# Substitutions at the interface of a nanobody and an Ancylobacter peptidase-family protein

The surface covered by the nanobody comprised an acidic helix bearing a tryptophan, a loop presenting proline and phenylalanine, and neighboring strands of mixed polar and nonpolar character. It belonged to a Peptidase S24/S26A/S26B/S26C domain-containing protein from Ancylobacter, possibly represented here by a single domain.

Target sequence: MSGDLFGQAVPATALLSPQLRLEMVPSDTMEPTLRSRWDHVLVRPCTSYEGEGIYLMSDPFGGVKLTRASSTLGGRKGHLLLYSDNKHYGEHVVERDWFDESVLAIVVADVKVRDARLLMPAPASREVRP

Starting nanobody: QVQLVESGGGSVQAGGSLRLSCAASGSLSSFPAVGWFRQAPGKEREGVAALYLRSGITYYANSVKGRFTVSLDNAKNTVYLQMNSLKPEDTALYYCAAMEPNRDLDRSFGQTFYWGQGTQVTVSA

Predicted complex (target, then binder):
């Protein structure tokens, strides 16, 4: 049965860890899965490849983007395949050392905003009812 | 904390060469990357070349690829930009930068740049 660990609940306190940060999606590389400048990701800072996943990466001239990374799809020891859900972007095989110099964080959760108005501070007064 | 001082700028005719130097007062080896940027009057600063120190990988803007070479002399703590086959459109104020990832949870993720003062390059037709 599964003492199947895939079914275990994630406690809310784990999502409030001081090691996590909510970031607005900075690029269109993961569209339509994650919409640029609208959706958010919960990330944990990291300095190296930590397995297959979505990573926040710096580019060589200071930009920031999301990309998927996989060592099993990289085809060679010490290499990773970087790829995007947005099909306008190509795939790239990169060296692990460069990835580790460029990576900022790993995505631990997607956060989909349902109503952005509810994220804004409420006005000083509040309408109580009809 | 690092301070960067560029030198080697000047005036040159098209087709000429210049070598820019960027001397650092602190250790560059603590940064993942170093590079060169440029800004022409009335334009935004743009990346020119970058060198990742552990991997050795270099990147160049398309407009300079094949003409410019970035390098580091660890013994002199100095970054170089060799610029060959210069064109009038290369005229700009050139800045050296040390770059480190900002992973601080108190600030936006990205790169933190430590800029030099800049050195002027002027290429006449």
């Amino acid at each position: 049965m599964s003492g199947d660990l895939f079914g275990q609940a994630v406690p809310a306190t784990a999502l409030l860890s001081p090691q996590l940060r909510l970031e607005m999606v900075p690029s269109d590389t993961m569209e339509p899965t994650l919409r640029s400048r609208w959706d958010h990701v919960l990330v944990r800072p990291c300095t190296s490849y930590e397995g297959e996943g979505i990573y926040l990466m710096s580019d060589p001239f200071g930009g920031v983007k999301l990309t998927r990374a996989s060592s099993t799809l990289g085809g060679r020891k010490g290499h990773l395949l970087l790829y995007s859900d947005n099909k306008h972007y190509g795939e790239h095989v990169v060296e692990r050392d460069w990835f580790d110099e460029s990576v900022l964080a790993i995505v631990v959760a997607d956060v989909k905003v349902r109503d952005a108005r509810l994220l804004m501070p409420a006005p000083a007064s509040r309408e109580v009812r009809p | 904390q690092v301070q960067l001082v560029e030198s080697g700028g000047g005036s040159v005719q098209a087709g000429g060469s210049l070598r820019l130097s960027c001397a650092a007062s602190g250790s560059l080896s603590s940064f993942p990357a170093v590079g060169w940027f440029r800004q022409a009057p009335g334009k935004e600063r743009e990346g020119v070349a970058a060198l990742y120190l552990r991997s050795g990988i270099t990147y160049y803007a398309n407009s300079v690829k094949g003409r410019f070479t970035v390098s580091l002399d660890n013994a002199k703590n100095t970054v170089y930009l060799q610029m060959n086959s210069l064109k009038p459109e290369d005229t700009a104020l050139y800045y050296c930068a040390a770059m480190e990832p900002n992973r601080d949870l108190d600030r936006s993720f990205g790169q933190t740049f430590y800029w030099g003062q800049g050195t002027q390059v002027t290429v006449s037709a």

Residues were numbered sequentially along each chain, without an antibody numbering scheme. All structures and outcomes described here were computational predictions, not experimental measurements. In each round a script made substitutions in the template, the best nanobody so far, and the variant was compared with it.

## 1. I57T

Ile57, in CDR2, lay against Trp98 of the target helix. With threonine in its place the modelled interface improved, and the variant became the template. Thr57 still touched the tryptophan, while binder Arg54 gained a salt bridge to target Asp97. The smaller, more polar side chain may have let the loop settle against the helix.

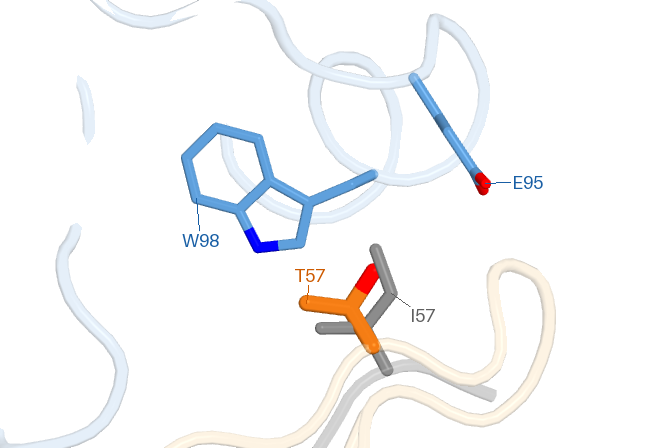
I57T beside target Glu95 and Trp98, with the old side chain gray, the new one orange and target residues blue. Dashes in these pictures mark polar contacts in a single prediction; the text follows the consensus of the predictions, so the two can differ.

## 2. R103Y/D106E

In CDR3, Arg103 hydrogen-bonded to the target backbone at Cys46 and Val103 and touched Thr47 and Leu104; Asp106 only grazed target Arg21. The pair was computed to be unfavorable. Tyr103 met target Pro45 and Leu104 without those hydrogen bonds, and Glu106 made no lasting contact. The lost bonds were a plausible cause, although the substitutions were not separated.

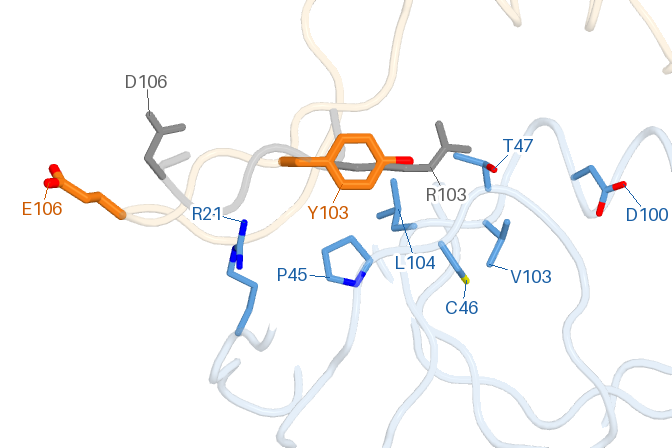
R103Y/D106E with target Arg21, Cys46, Thr47, Val103 and Leu104.

## 3. R103L

Arg103, with its hydrogen bonds to the target backbone, was next replaced alone. Leucine was predicted to impair binding. It preserved the contacts with target Thr47 and Leu104, but its side chain could donate no hydrogen bond, suggesting that arginine's polar tip mattered beyond the packing of its stem.

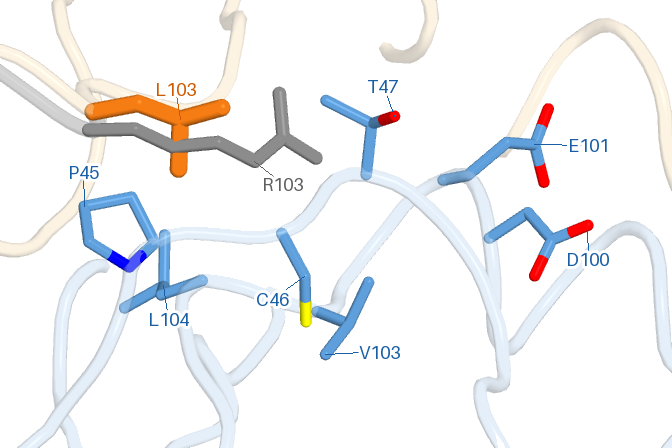
R103L with target Cys46, Thr47, Val103 and Leu104.

## 4. Y52K/S108Q

Tyr52 of CDR2 spanned target Pro60, Trp98 and Glu101, whereas Ser108 of CDR3 brushed target Arg21. The modelled interface deteriorated. Lys52 retained the Glu101 contact and hydrogen-bonded to target Ser102 but left Pro60 and Trp98; Gln108 remained peripheral. A positive charge near the acidic helix apparently did not compensate for the missing ring.

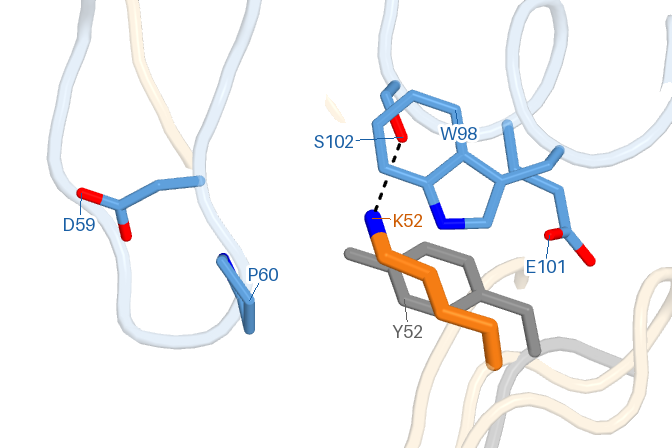
Y52K with target Pro60, Trp98, Glu101 and Ser102.

## 5. P32Y

Pro32, in CDR1, rested against target Glu101. The tyrosine variant was inferior by the score. Tyr32 formed a hydrogen bond to target Ser58, but binder Gln111 lost its packing there, and binder Tyr59 lost both its packing and its hydrogen bond with target Trp98. The larger residue may have displaced established contacts.

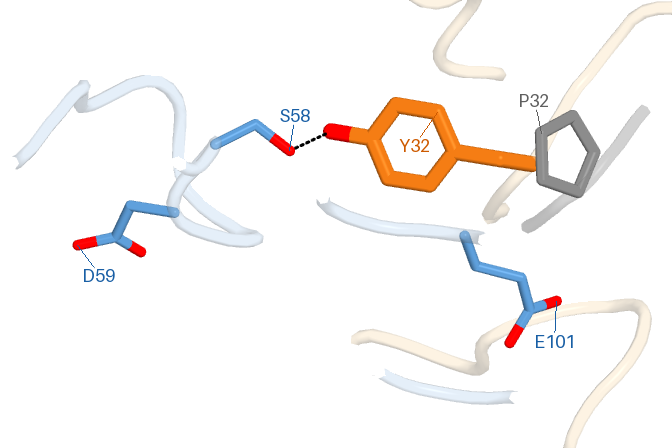
P32Y with target Ser58, Asp59 and Glu101.

## 6. A50M

Ala50 of CDR2 touched Phe61 in the target loop. Methionine here was computed to be unfavorable. It reached the same phenylalanine and no new partner, while binder Tyr59 lost its hydrogen bond to target Trp98 and binder Pro32 left target Glu101. There was probably little room for a longer side chain.

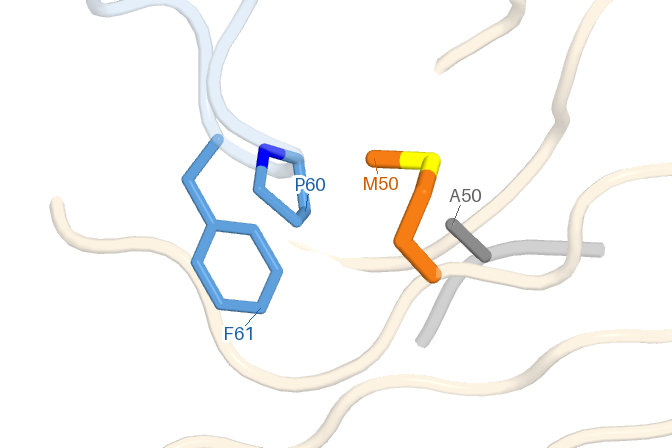
A50M with target Pro60 and Phe61.

## 7. Y52S/R107H

Tyr52, which bridged the target's Pro60 loop and helix, was replaced together with Arg107, a CDR3 residue whose backbone hydrogen-bonded to target Arg21. The modelled interface deteriorated sharply. His107 kept that bond, but Ser52 had no stable partner, and binder Arg54 lost its salt bridge to target Asp97 and its backbone bond to Glu101. This pattern suggested that the tyrosine helped position CDR2.

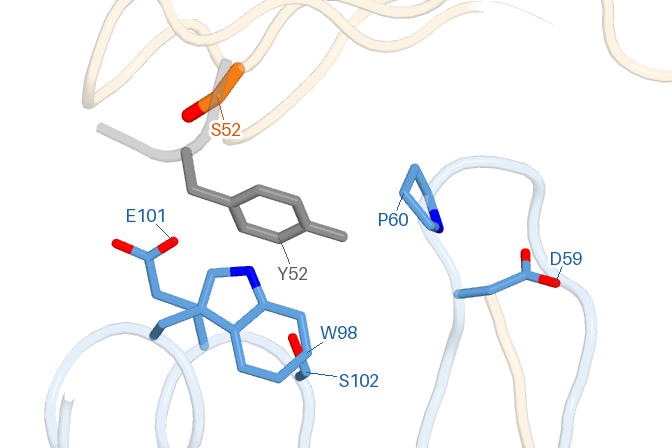
Y52S with target Pro60, Trp98 and Glu101.

## 8. R54Y/T57K

In CDR2, Arg54 paired with target Asp97 and contacted Glu101, while Thr57 touched target Trp98. The double substitution was predicted to impair binding severely. Tyr54 kept the backbone bond to Glu101 but lost Asp97, and Lys57 stayed against the tryptophan. Removing the salt bridge was a likely cost, though the lysine could also have contributed.

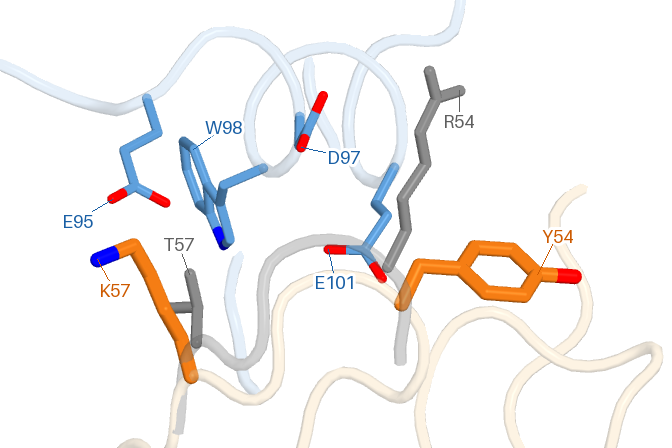
R54Y/T57K with target Glu95, Asp97, Trp98 and Glu101.

## 9. S55G/L105I

Ser55 of CDR2 touched target Asp97 and Trp98 and hydrogen-bonded to Glu101 through side chain and backbone. Leu105 of CDR3 lay across target Gln19, Arg21 and Pro45, with a backbone bond to Arg21. By the score, the variant was inferior. Gly55 merely skimmed target Glu95, and Ile105 kept only its packing against Arg21. Either the missing hydroxyl or isoleucine's branching near the backbone could have been responsible.

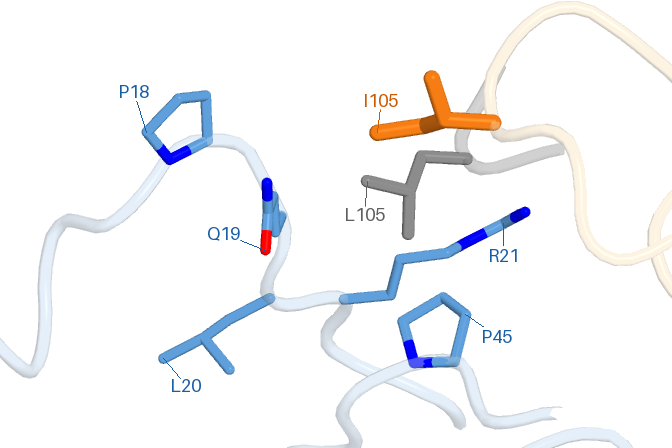
L105I with target Gln19, Arg21 and Pro45.

## 10. D104Y/Q111F

Within CDR3, Asp104 made a backbone hydrogen bond to target Arg21, and Gln111 touched target Ser58 and bonded to the backbone of Asp59. The two aromatic replacements were computed to be unfavorable. Tyr104 preserved its backbone bond; Phe111 lay along target Ser58, Asp59 and Pro60 without a hydrogen bond. Broader packing may not have offset the loss of that bond, or of a negative charge near Arg21.

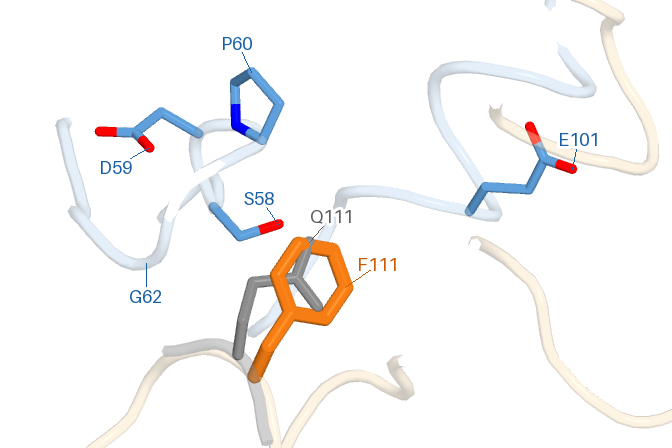
Q111F with target Ser58, Asp59 and Pro60.

## 11. P101F/F109T

Pro101 of CDR3 only lightly approached target Glu101, Val103 and Leu104, while Phe109 covered target Arg21, Glu23, Val43, Pro45 and Leu56. The modelled interface deteriorated. Phe101 reached target Ser58, Glu101, Ser102 and Leu104, and Thr109 hydrogen-bonded to target Glu23 and touched Leu56 and Leu104. Binder Pro32, Arg54 and Arg103 each lost a contact, however. Crowding by the new ring or reduced nonpolar cover at position 109 might explain the result.

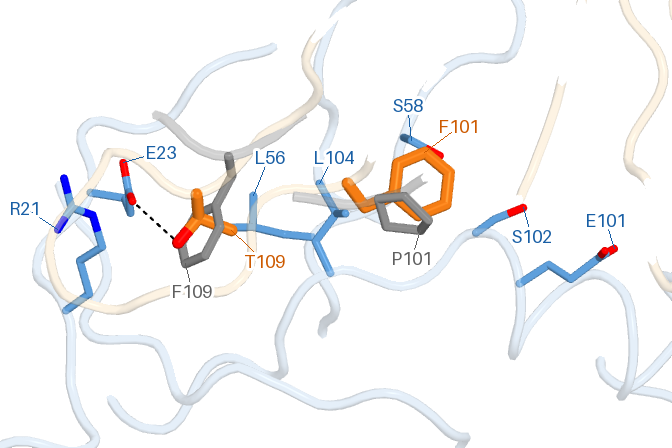
P101F/F109T with target Arg21, Glu23, Leu56, Ser102 and Leu104.

## 12. Y59W/R103G

Tyr59 of CDR2 touched target Pro60 and Trp98 and hydrogen-bonded to the latter; Arg103 bonded to the target backbone at Cys46 and Val103. The pair was predicted to impair binding greatly. The complex could not be modelled reliably, so no new contacts could be assigned. Altering two separate anchors at once may have been too disruptive.

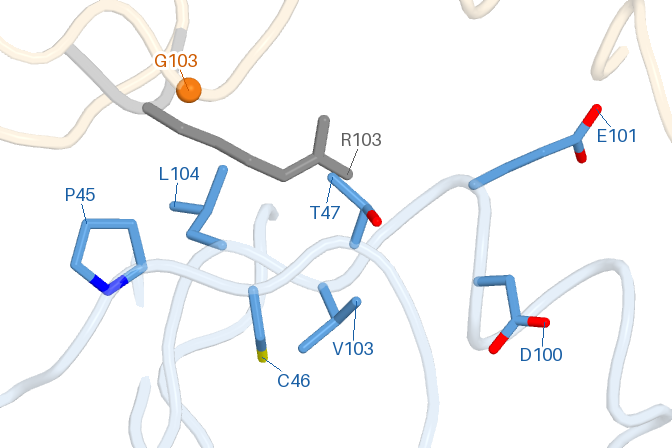
R103G with target Cys46, Thr47, Val103 and Leu104.

## 13. P101L/F109L

Leucines replaced both Pro101, loosely placed near target Leu104, and Phe109, spread over the target strands from Arg21 to Leu56. The combination was computed to be favorable and became the template. Leu101 contacted target Ser102 and Leu104, while Leu109 retained only Arg21 and Glu23. Binder Arg103 and Gln111 gained hydrogen bonds to the target backbone at Asp100 and Gly63, respectively, and binder Phe113 reached target Phe61. Redistributing nonpolar bulk may have seated CDR3 better, but neither leucine could be credited alone.

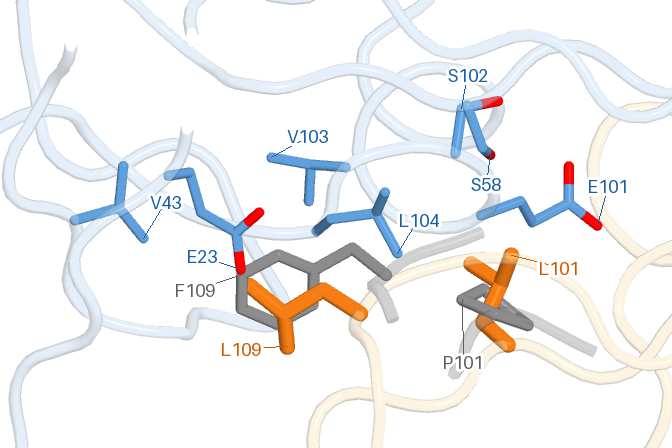
P101L/F109L with target Glu23, Val43, Ser102 and Leu104.

## 14. Y52S/S108N

In the new template, Tyr52 still lay against target Pro60, Trp98 and Glu101, and Ser108 at the fringe of target Arg21. This variant was far inferior by the score. Ser52 hydrogen-bonded to Glu101 and Asn108 to Arg21, yet binder Pro32, Leu53 and Arg54 each lost a contact with the helix. As in round 7, removal of the ring seemed to loosen its neighbors.

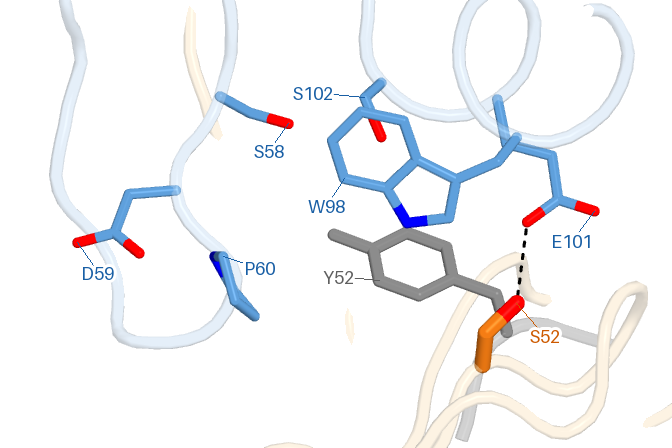
Y52S with target Pro60, Trp98 and Glu101.

## 15. R54Y/R103S

Two arginines were exchanged: Arg54, the partner of target Asp97, and Arg103, now bonded to the target backbone at Cys46, Asp100 and Val103. The modelled interface deteriorated. Tyr54 touched Asp97 and kept its backbone bond to target Glu101 but could form no salt bridge, while Ser103 only grazed target Pro45. Both losses probably counted, in unknown proportions.

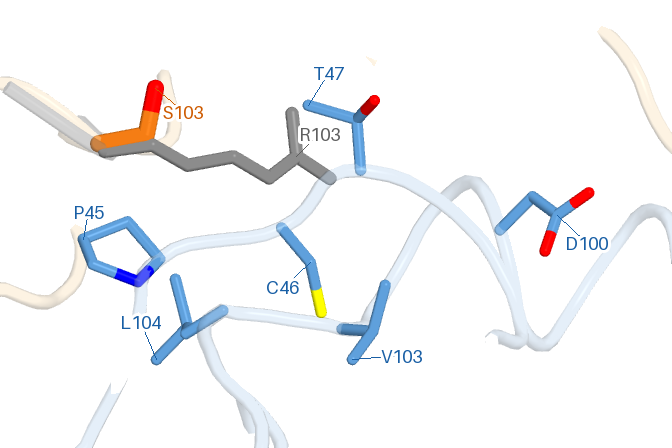
R103S with target Pro45, Cys46, Asp100 and Val103.

## 16. Y52V

Tyr52, in contact with target Pro60, Trp98 and Glu101, was this time changed alone. Valine was computed to be strongly unfavorable. It touched Trp98 and Glu101 but fell short of Pro60, and binder Pro32, Leu53 and Arg54 again lost helix contacts. Hydrophobicity alone thus appeared insufficient without the reach of the aromatic ring.

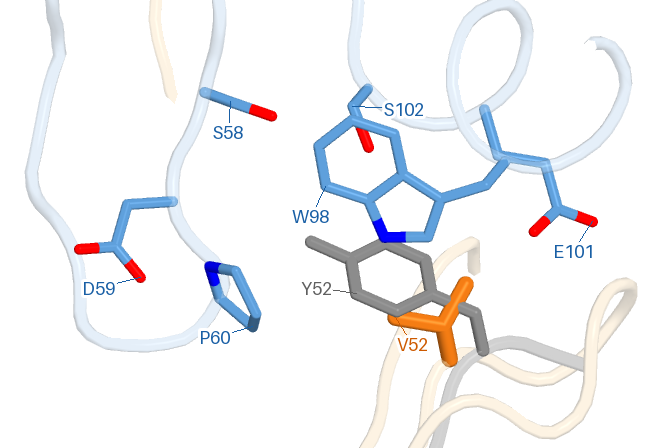
Y52V with target Pro60, Trp98 and Glu101.

## 17. S55L

Ser55 sat against target Asp97 and Trp98 and hydrogen-bonded to Glu101. Leucine was predicted to impair binding. It touched all three residues but made no hydrogen bond. Binder Arg54 gained a salt bridge to Glu101 while losing its packing against Asp97, and binder Tyr52 and Leu53 lost contacts with Glu101. Together with the glycine variant, this suggested a need for a small hydrogen-bonding side chain.

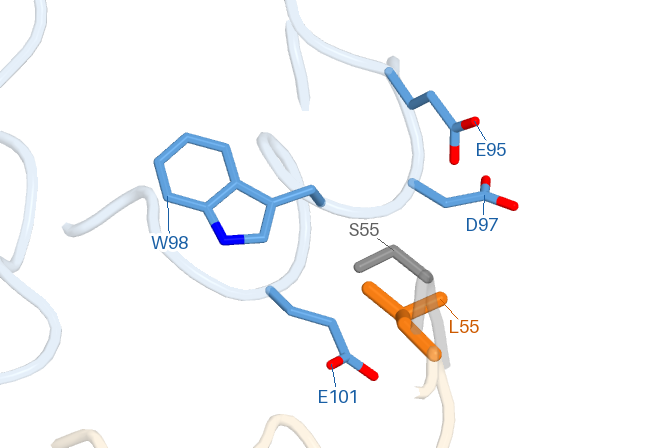
S55L with target Asp97, Trp98 and Glu101.

## The resulting design

The best design was the template from round 13, carrying I57T/P101L/F109L. It was far superior to the starting nanobody by the score, and its interface was predicted with confidence.

Final nanobody: QVQLVESGGGSVQAGGSLRLSCAASGSLSSFPAVGWFRQAPGKEREGVAALYLRSGTTYYANSVKGRFTVSLDNAKNTVYLQMNSLKPEDTALYYCAAMELNRDLDRSLGQTFYWGQGTQVTVSA

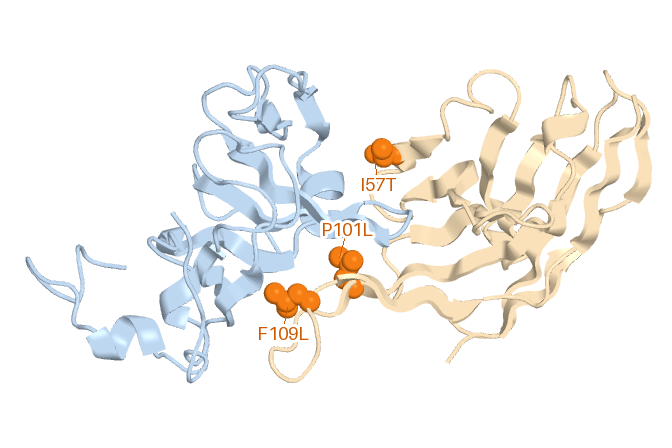
The final complex, with the target pale blue, the nanobody pale orange and side chains differing from the start as orange spheres.

## What the predictions favored

At the target helix and Pro60 loop, the predictions favored a closely fitted CDR2: aromatic Tyr52 spanning both, Arg54 paired with target Asp97, small polar Ser55 bonded to target Glu101, and Thr57 and Tyr59 against target Trp98. Compact residues were preferred at binder positions 32 and 50.

In CDR3, they favored Arg103 donating hydrogen bonds to the target backbone and, as a pair, medium-sized nonpolar leucines at positions 101 and 109. Leu105 against target Arg21 and Pro45 and Gln111 bonded beside the Pro60 loop also carried the interface, although neither was varied alone.

The changes to avoid were removal of the Tyr52 ring, loss of Arg103 and probably of Arg54, and added bulk at positions 32, 50 and 55. New contacts seldom improved the modelled interface when they came at the expense of existing hydrogen bonds or of the fit against the helix.